The target is the ferric uptake regulation protein: MTDHTTEQAEWAAALHAHGRRVTKQRLAVLAAVQHHPHSPAEGILAAARKELPELTAQSVYVVLSDLTDLQMLRRFEPPHSPALYETRVGDNHHHAVCISCGKVEDVDCAVGHAPCLTPHWDENSKPMTIQIADVLYQGICQDCQSKQQLPVTSVTQK

The starting design is a 64-residue minibinder: GREIRPEIFYFDNIFVLIEFVREDGSYELYLYLYLDDDDPDNFTEEQIRRARELAEEFARELLQ

Here is the predicted structure of the unmutated complex.
Amino acid sequence: MTDHTTEQAEWAAALHAHGRRVTKQRLAVLAAVQHHPHSPAEGILAAARKELPELTAQSVYVVLSDLTDLQMLRRFEPPHSPALYETRVGDNHHHAVCISCGKVEDVDCAVGHAPCLTPHWDENSKPMTIQIADVLYQGICQDCQSKQQLPVTSVTQK
Amino acid sequence: GREIRPEIFYFDNIFVLIEFVREDGSYELYLYLYLDDDDPDNFTEEQIRRARELAEEFARELLQ
């Protein structure tokens, strides 16, 4: 069980290691993403405002963009969805999205690093060095499967 | 091997980040101060002195 002081100290140390000032805005955004994974910027702003009510949307976007560029956060964008953020980084994990309700789940990469599937290059191509292999699984979550199987309202007829 | 234990304190409108680093029976303390705003970093001698005292106290607790 991690308390808020330990979590805050670890984020502060990470910010320092990446050459960034420790500020209340950055700490609030990191905590918000930590506690609300797979949230869009609007949700992160709402969560961070519980600690910093005057935090602006522009500040959140700037902080999210910077922390993503530093690879302290991961951003991904499911089809027809705003970008989502998480603090889980560096393990080449993947995602599954429910095409019915939009629920997102983490999927562990069995290999743990890119390339997790060996790409097959055209003989005439100069292959790239693959640094990220990002897989998005699209399916139907258990809750939505259950709703599809629920009986429709029964109608009694004479 | 190498062990790093961070701690953070807040006072006088500053964050004080302390990193206790222990390796092979010796240790180092790294101390970083940040103003809680975007103004240029100007710290009083008193703020620095208090930050050093906090770091030494933190290290003593970890070495017990």
């Amino acid at each position: 069980m991690t308390d808020h002081t330990t979590e805050q100290a670890e984020w502060a140390a990470a910010l320092h290691a990446h050459g960034r000032r420790v500020t209340k805005q950055r700490l609030a955004v990191l905590a918000a993403v930590q506690h609300h994974p797979h949230s869009p910027a609007e949700g992160i702003l709402a969560a961070a405002r519980k600690e910093l009510p005057e935090l602006t949307a522009q500040s959140v976007y700037v902080v999210l963009s910077d922390l993503t560029d530093l690879q302290m956060l991961r951003r991904f964008e499911p089809p027809h969805s705003p970008a989502l953020y998480e603090t889980r980084v560096g393990d080449n994990h993947h995602h599954a999205v429910c095409i019915s309700c939009g629920k997102v789940e983490d999927v562990d990469c069995a290999v743990g690093h890119a390339p997790c599937l060996t790409p097959h290059w055209d003989e005439n191509s100069k292959p790239m060095t693959i640094q990220i292999a990002d897989v998005l699984y699209q399916g139907i979550c258990q809750d939505c499967q259950s709703k599809q199987q629920l009986p429709v309202t029964s109608v009694t007829q004479k | 091997g190498r062990e790093i234990r961070p701690e953070i304190f807040y006072f006088d409108n500053i964050f004080v980040l302390i990193e206790f680093v222990r390796e092979d029976g010796s240790y180092e303390l790294y101390l970083y101060l940040y103003l809680d705003d975007d103004d240029p970093d100007n710290f009083t001698e008193e703020q620095i002195r208090r930050a050093r005292e906090l770091a030494e106290e933190f290290a003593r607790e970890l070495l017990q």

The binder lays three strands across a site near the target's N-terminus. There the target offers a helical face with A9, A12, A13 and H16, then a loop carrying R21, V22 and T23, then a helical stretch with K24 and L27. Every structure and outcome here is a prediction, and none comes from an experiment.

Each candidate in this ranked series is compared with the parent, the best design up to that point.

## D36->E

Binder D36 sits in a loop, resting against target K24. What does a longer acidic side chain do there? The replacement is predicted to be tolerated, with no real gain, so the parent stays. E36 meets the same lysine, and its extra reach seems to add nothing.

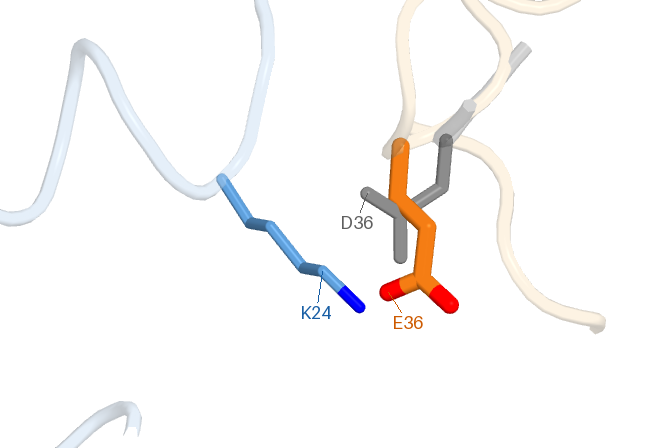
D36->E beside target K24, with the old side chain in gray, the new one in orange and the target in blue. The close-ups each come from a single predicted structure, whose polar contacts are dashed; only those that persist from model to model count as bonds in the text.

## Y34->H

On the third strand, binder Y34 hydrogen-bonds to target H16 and leans on R21 and V22. Can histidine take its place? By the model, this candidate is far less likely to bind. It has no reliable placement on the target, perhaps because the shorter ring cannot reproduce tyrosine's interactions.

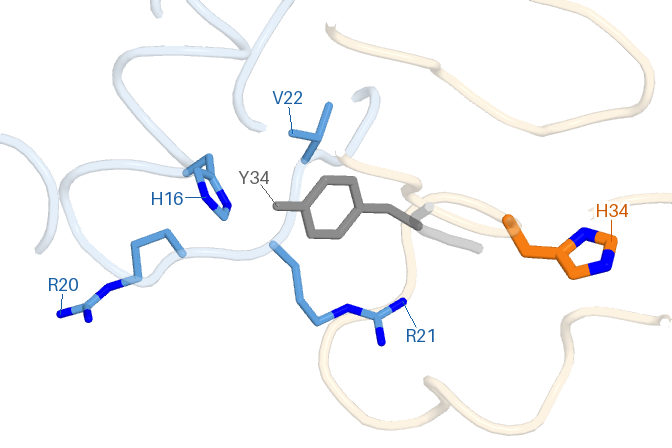
Y34->H laid onto the parent's pose, with target H16, R20, R21 and V22.

## Y34->I

What if isoleucine replaces that same tyrosine, next to target H16, R21 and V22? It comes out behind in the prediction. Again the binding geometry is uncertain. Isoleucine's side chain cannot form a hydrogen bond, which may be part of the cost.

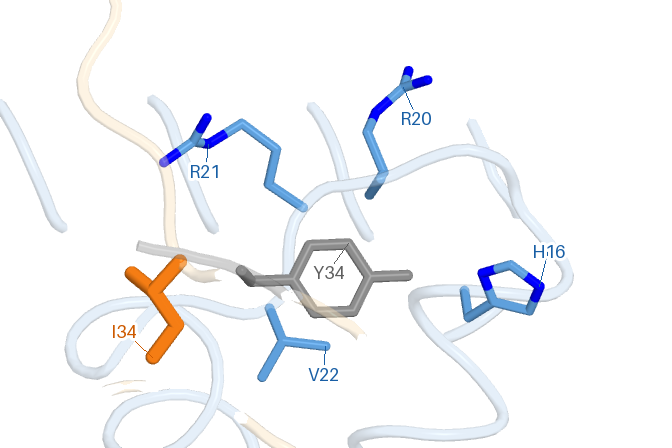
Y34->I overlaid on the parent's pose, near target H16, R20, R21 and V22.

## D39->G

Binder D39 lies in a loop and makes no lasting contact with the target. Does changing it to glycine matter? The replacement is predicted to be advantageous, and this candidate becomes the parent. G39 only grazes target R21, so the benefit may come from a freer backbone or less charge crowding in an aspartate-rich loop.

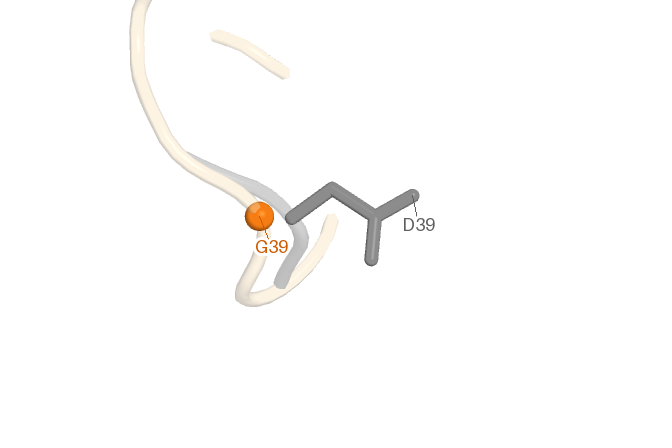
D39->G, with no target residue close enough to be drawn.

## I8->L

Binder I8, on the first strand, touches target Q8, A9 and A12. How does its isomer leucine fare? The candidate is expected to be a stronger binder, and L8 is carried forward. It keeps those partners and also reaches target H4. Moving the branch point away from the backbone probably suits the shape of this patch.

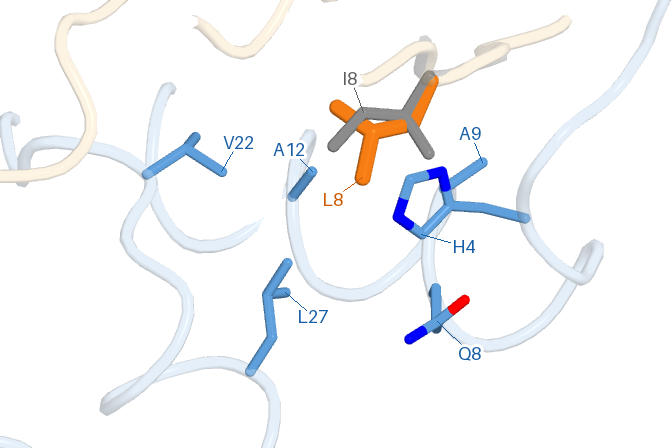
I8->L among target H4, Q8, A9, A12, V22 and L27.

## P6->M

Also on the first strand, binder P6 nestles against target A9, E10 and A13. What happens with methionine here? The candidate falls far behind in the prediction. No dependable pose emerges. A compact, rigid proline may fit this alanine-rich helix face in a way that a long, flexible chain cannot.

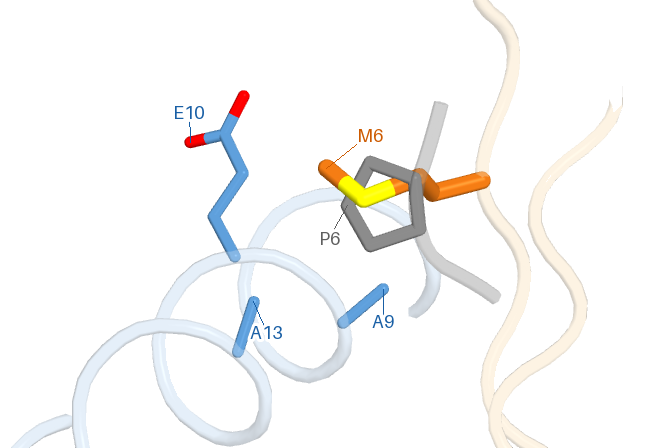
P6->M with target A9, E10 and A13.

## L35->D

In the parent, third-strand L35 just brushes target R21 and V22. Does a negative charge near that arginine make a difference? The prediction puts the two designs about level, and leucine stays. The backbone of D35 hydrogen-bonds to target R21, and binder D38 gains a salt bridge to it, but binder D37 loses its backbone bond to the same arginine. These changes may cancel out.

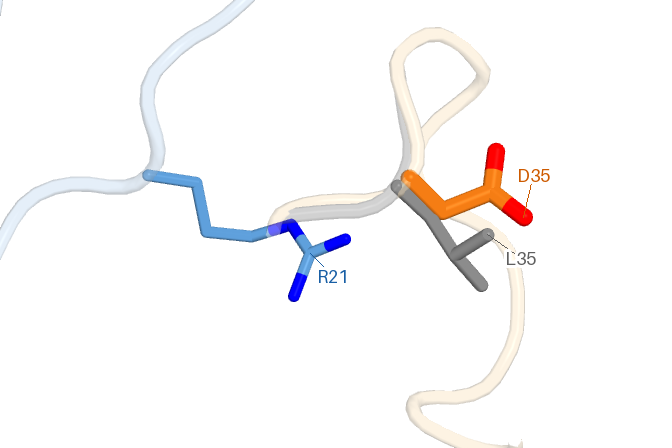
L35->D next to target R21.

## E19->I

Binder E19, on the second strand, makes only light contact with target A13 and H16. How does hydrophobic isoleucine do there? It is predicted to be severely damaging. The model cannot place this candidate with confidence, and glutamate's slight contacts do not explain so large a loss.

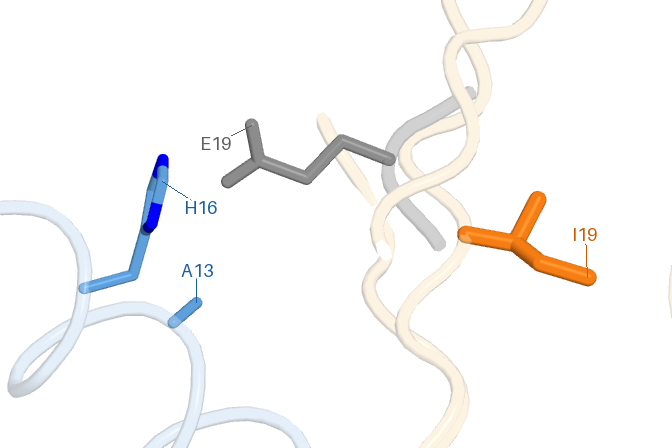
E19->I near target A13 and H16.

## Y10->F, L17->H and L54->F

On the binder's strands, Y10 touches target H4 and hydrogen-bonds to K24, while L17 covers target A12, A13 and H16. In its helix, L54 skims target M1. What if they become phenylalanine, histidine and phenylalanine, respectively? A much weaker binder is expected. The pose is unresolved. Losing tyrosine's hydroxyl or setting a polar ring against alanines could each hurt, but the effects cannot be separated.

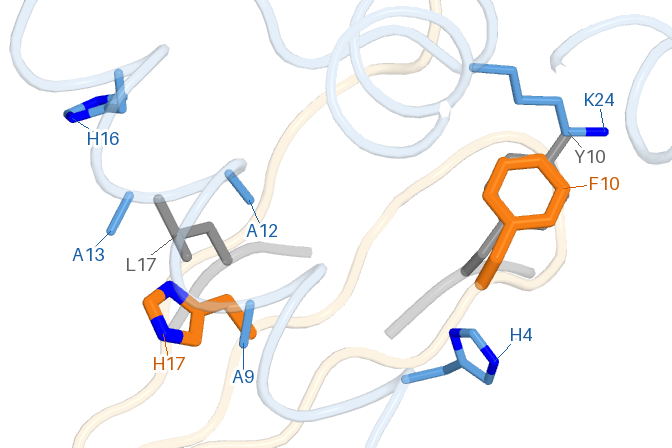
L17->H and Y10->F with target H4, A9, A12, A13, H16 and K24.

## Y34->S

Can little serine stand in for binder Y34, with its hydrogen bond to target H16 and its contacts with R21 and V22? By the model, this candidate is about as likely to bind as the parent, which is retained. S34 makes a different hydrogen bond, to the backbone of target V22. That may compensate for the missing ring in a way that histidine and isoleucine cannot.

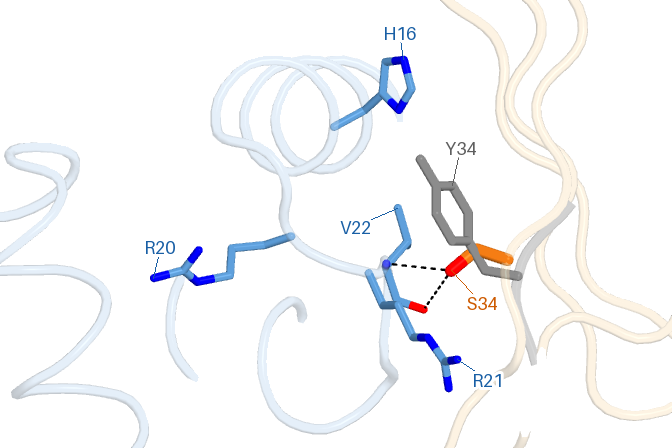
Y34->S with target H16, R20, R21 and V22.

## F15->M

Second-strand F15 of the binder spreads across target V22, T23, K24 and L27. Will methionine, also hydrophobic, do the same job? This candidate is less likely to bind, by the model. M15 keeps only the contact with V22, suggesting that the patch needs the breadth of a ring.

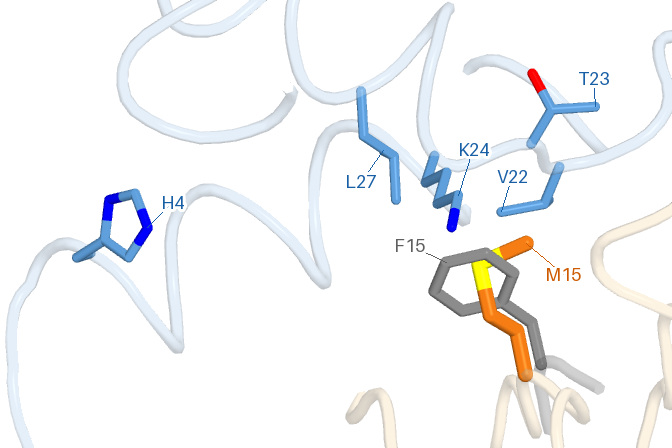
F15->M with target H4, V22, T23, K24 and L27.

## P6->Y

How does tyrosine compare with binder P6 against target A9, E10 and A13? The prediction ranks it far behind. As with methionine, no convincing bound arrangement appears, which fits the idea that this position needs proline's small size or its backbone constraint.

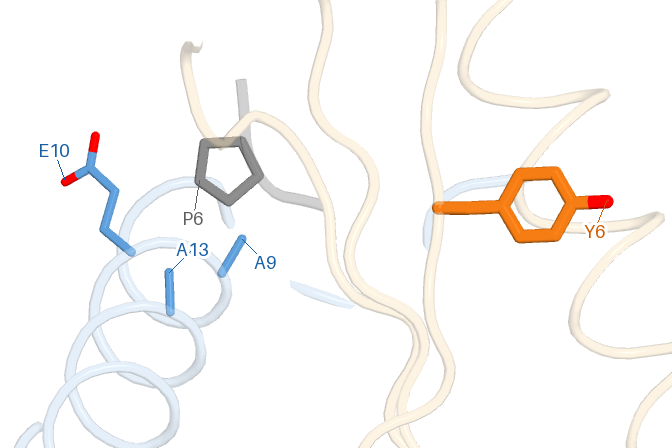
P6->Y laid onto the parent's pose, beside target A9, E10 and A13.

## D41->L and E61->F

The binder's loop residue D41 forms a salt bridge with target R21, and its helical E61 lightly touches target M1. What comes of swapping these acids for leucine and phenylalanine? Together they are predicted to be highly damaging. L41 still lies against R21, F61 has no steady partner, and binder D38 gains a backbone hydrogen bond to R21. The lost salt bridge is a plausible cause, though neither replacement is tested alone.

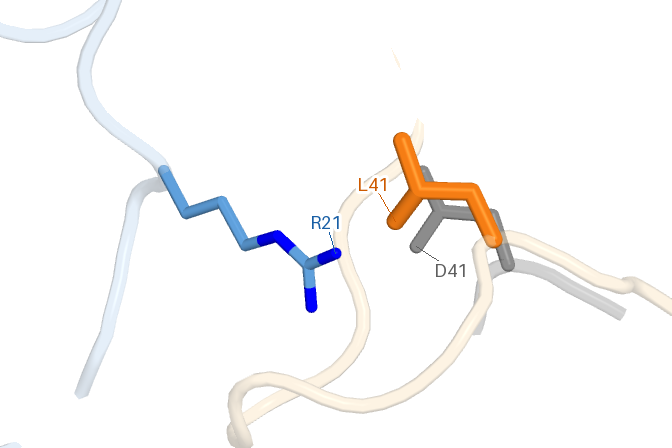
D41->L beside target R21.

## E7->G and F15->I

First-strand E7 of the binder hydrogen-bonds to target T2, and binder F15 covers target V22, T23, K24 and L27. How do glycine and isoleucine fare in their places? The model finds binding far less likely. It settles on no trustworthy pose. Glycine may loosen the strand and isoleucine may cover too little of the patch; either or both could be responsible.

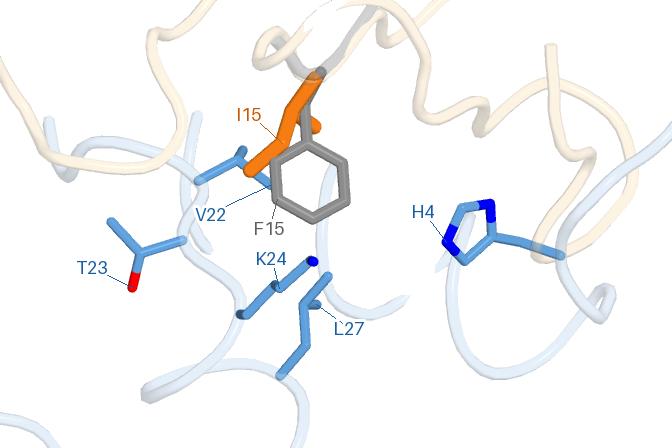
F15->I overlaid on the parent's pose, with target H4, V22, T23, K24 and L27.

## F15->M and D36->S

Binder F15 and D36 both contact target K24, with D36 also hydrogen-bonding to its backbone. What if methionine at 15 is paired with serine at 36? This candidate is expected to bind much more weakly. M15 reaches only target V22 and T23, S36 merely skirts T23, K24 and Q25, and binder Y10 loses both its hydrogen bond and its packing with K24. The loss probably reflects a loosened hold all around that lysine.

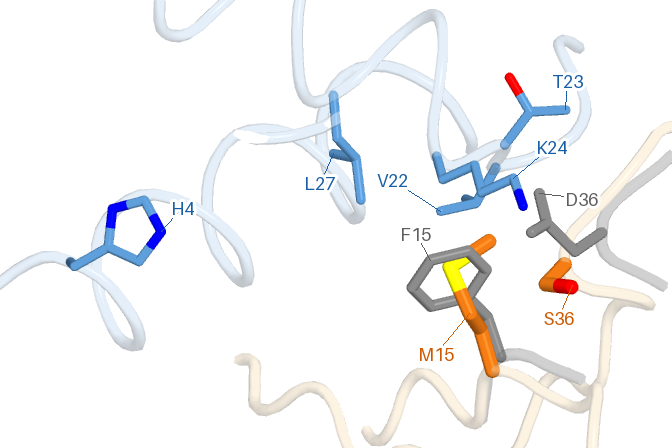
F15->M and D36->S with target H4, V22, T23, K24 and L27.

## E7->A and L35->E

Binder E7 hydrogen-bonds to target T2, while binder L35 sits at the fringe of target R21 and V22. What do alanine at 7 and glutamate at 35 bring? The pair comes out ahead in the prediction, and both pass into the parent. A7 grazes target A9, and the backbone of E35 hydrogen-bonds to R21. D35 makes that bond too without any gain, so the contacts leave the improvement unexplained.

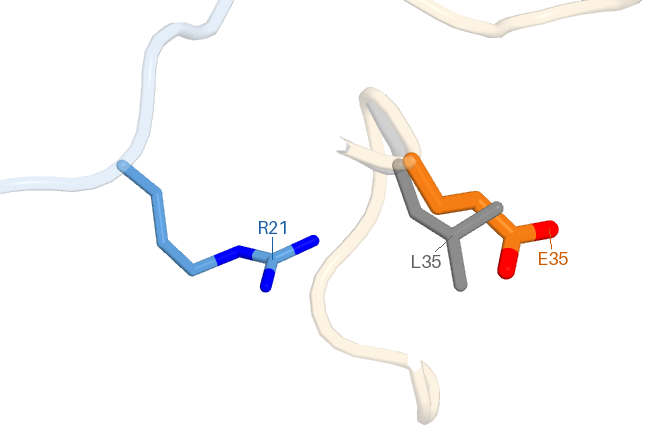
L35->E next to target R21.

## F15->Y, L17->M and D36->L

Binder F15 covers the patch around target V22 and L27, and binder L17 lies on target A12, A13 and H16. Binder D36 now has both a hydrogen bond and a salt bridge to target K24. How do tyrosine, methionine and leucine compare? The combination is predicted to be very damaging.

Most of the packing survives: Y15 keeps its partners and adds target H4, M17 keeps its own, and L36 still touches K24. Binder Y10 even gains a backbone bond with target T2, and binder F11 meets target M1. The lost polar links to K24 or a poorly accommodated hydroxyl on Y15 might outweigh these additions.

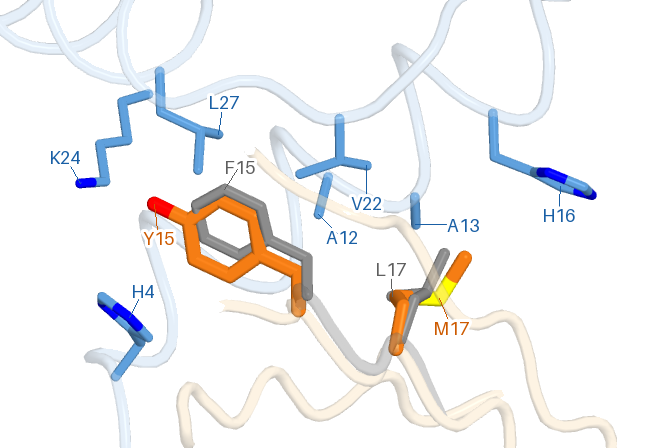
F15->Y and L17->M with target H4, A12, A13, H16, V22, K24 and L27.

## V16->A, E35->R and D36->A

In the binder, second-strand V16 has no steady target contact, E35 bonds through its backbone to target R21, and D36 holds target K24 by a salt bridge and a hydrogen bond. What happens with alanines at 16 and 36 and arginine at 35? This candidate is more likely to bind, by the model, and all three replacements are kept.

A16 stays out of the interface, and R35 only brushes target R21, V22 and T23. A36 rests on target K24, and their backbones share a hydrogen bond. Binder D38 now touches target T23, and the backbone of binder G39 bonds to target R21. The loop may be seating more snugly, though no single replacement can take the credit.

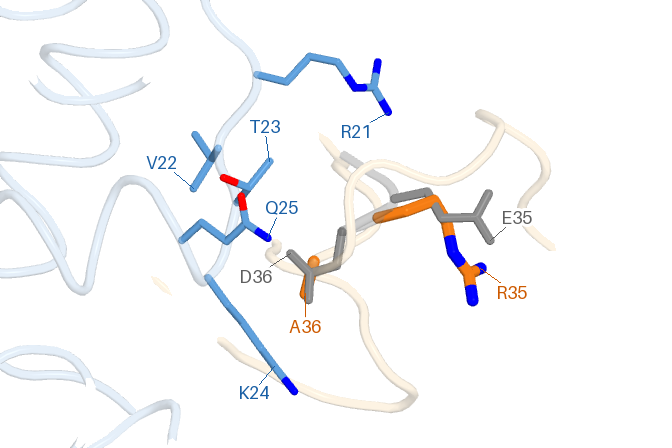
D36->A and E35->R with target R21, V22, T23, K24 and Q25.

## What this target wants

That last candidate is the best design overall: GREIRPALFYFDNIFALIEFVREDGSYELYLYLYRADDGPDNFTEEQIRRARELAEEFARELLQ

It carries E7->A, I8->L, V16->A, L35->R, D36->A and D39->G. It comes out far ahead of the start in the prediction, with a confidently modelled interface.

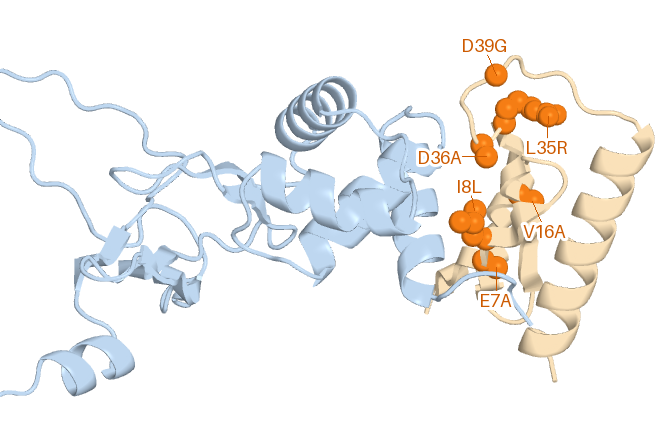
The whole final complex, with the target in pale blue, the binder in pale orange and side chains that differ from the start as orange spheres.

Against the target's alanine-rich helix, the predictions favor closely fitting nonpolar side chains on the binder: proline at 6 and leucine at 8. Leucine at 17 belongs to the same surface, though it is never varied alone. For the patch around target V22, K24 and L27, they favor phenylalanine at 15.

Polar contacts surround this core. Binder position 34 does best with a well-placed hydroxyl, from tyrosine or serine, and binder Y10 hydrogen-bonds to target K24. Target R21 pairs with binder D38 and D41, in a loop where small residues at 36 and 39 make backbone hydrogen bonds to the target.

The predictions argue against large side chains at binder position 6, methionine at 15, isoleucine in place of E19, and histidine or isoleucine at 34. More tentatively, since the evidence comes from combined replacements, they also disfavor trading the loop acids at 36 and 41 for leucine.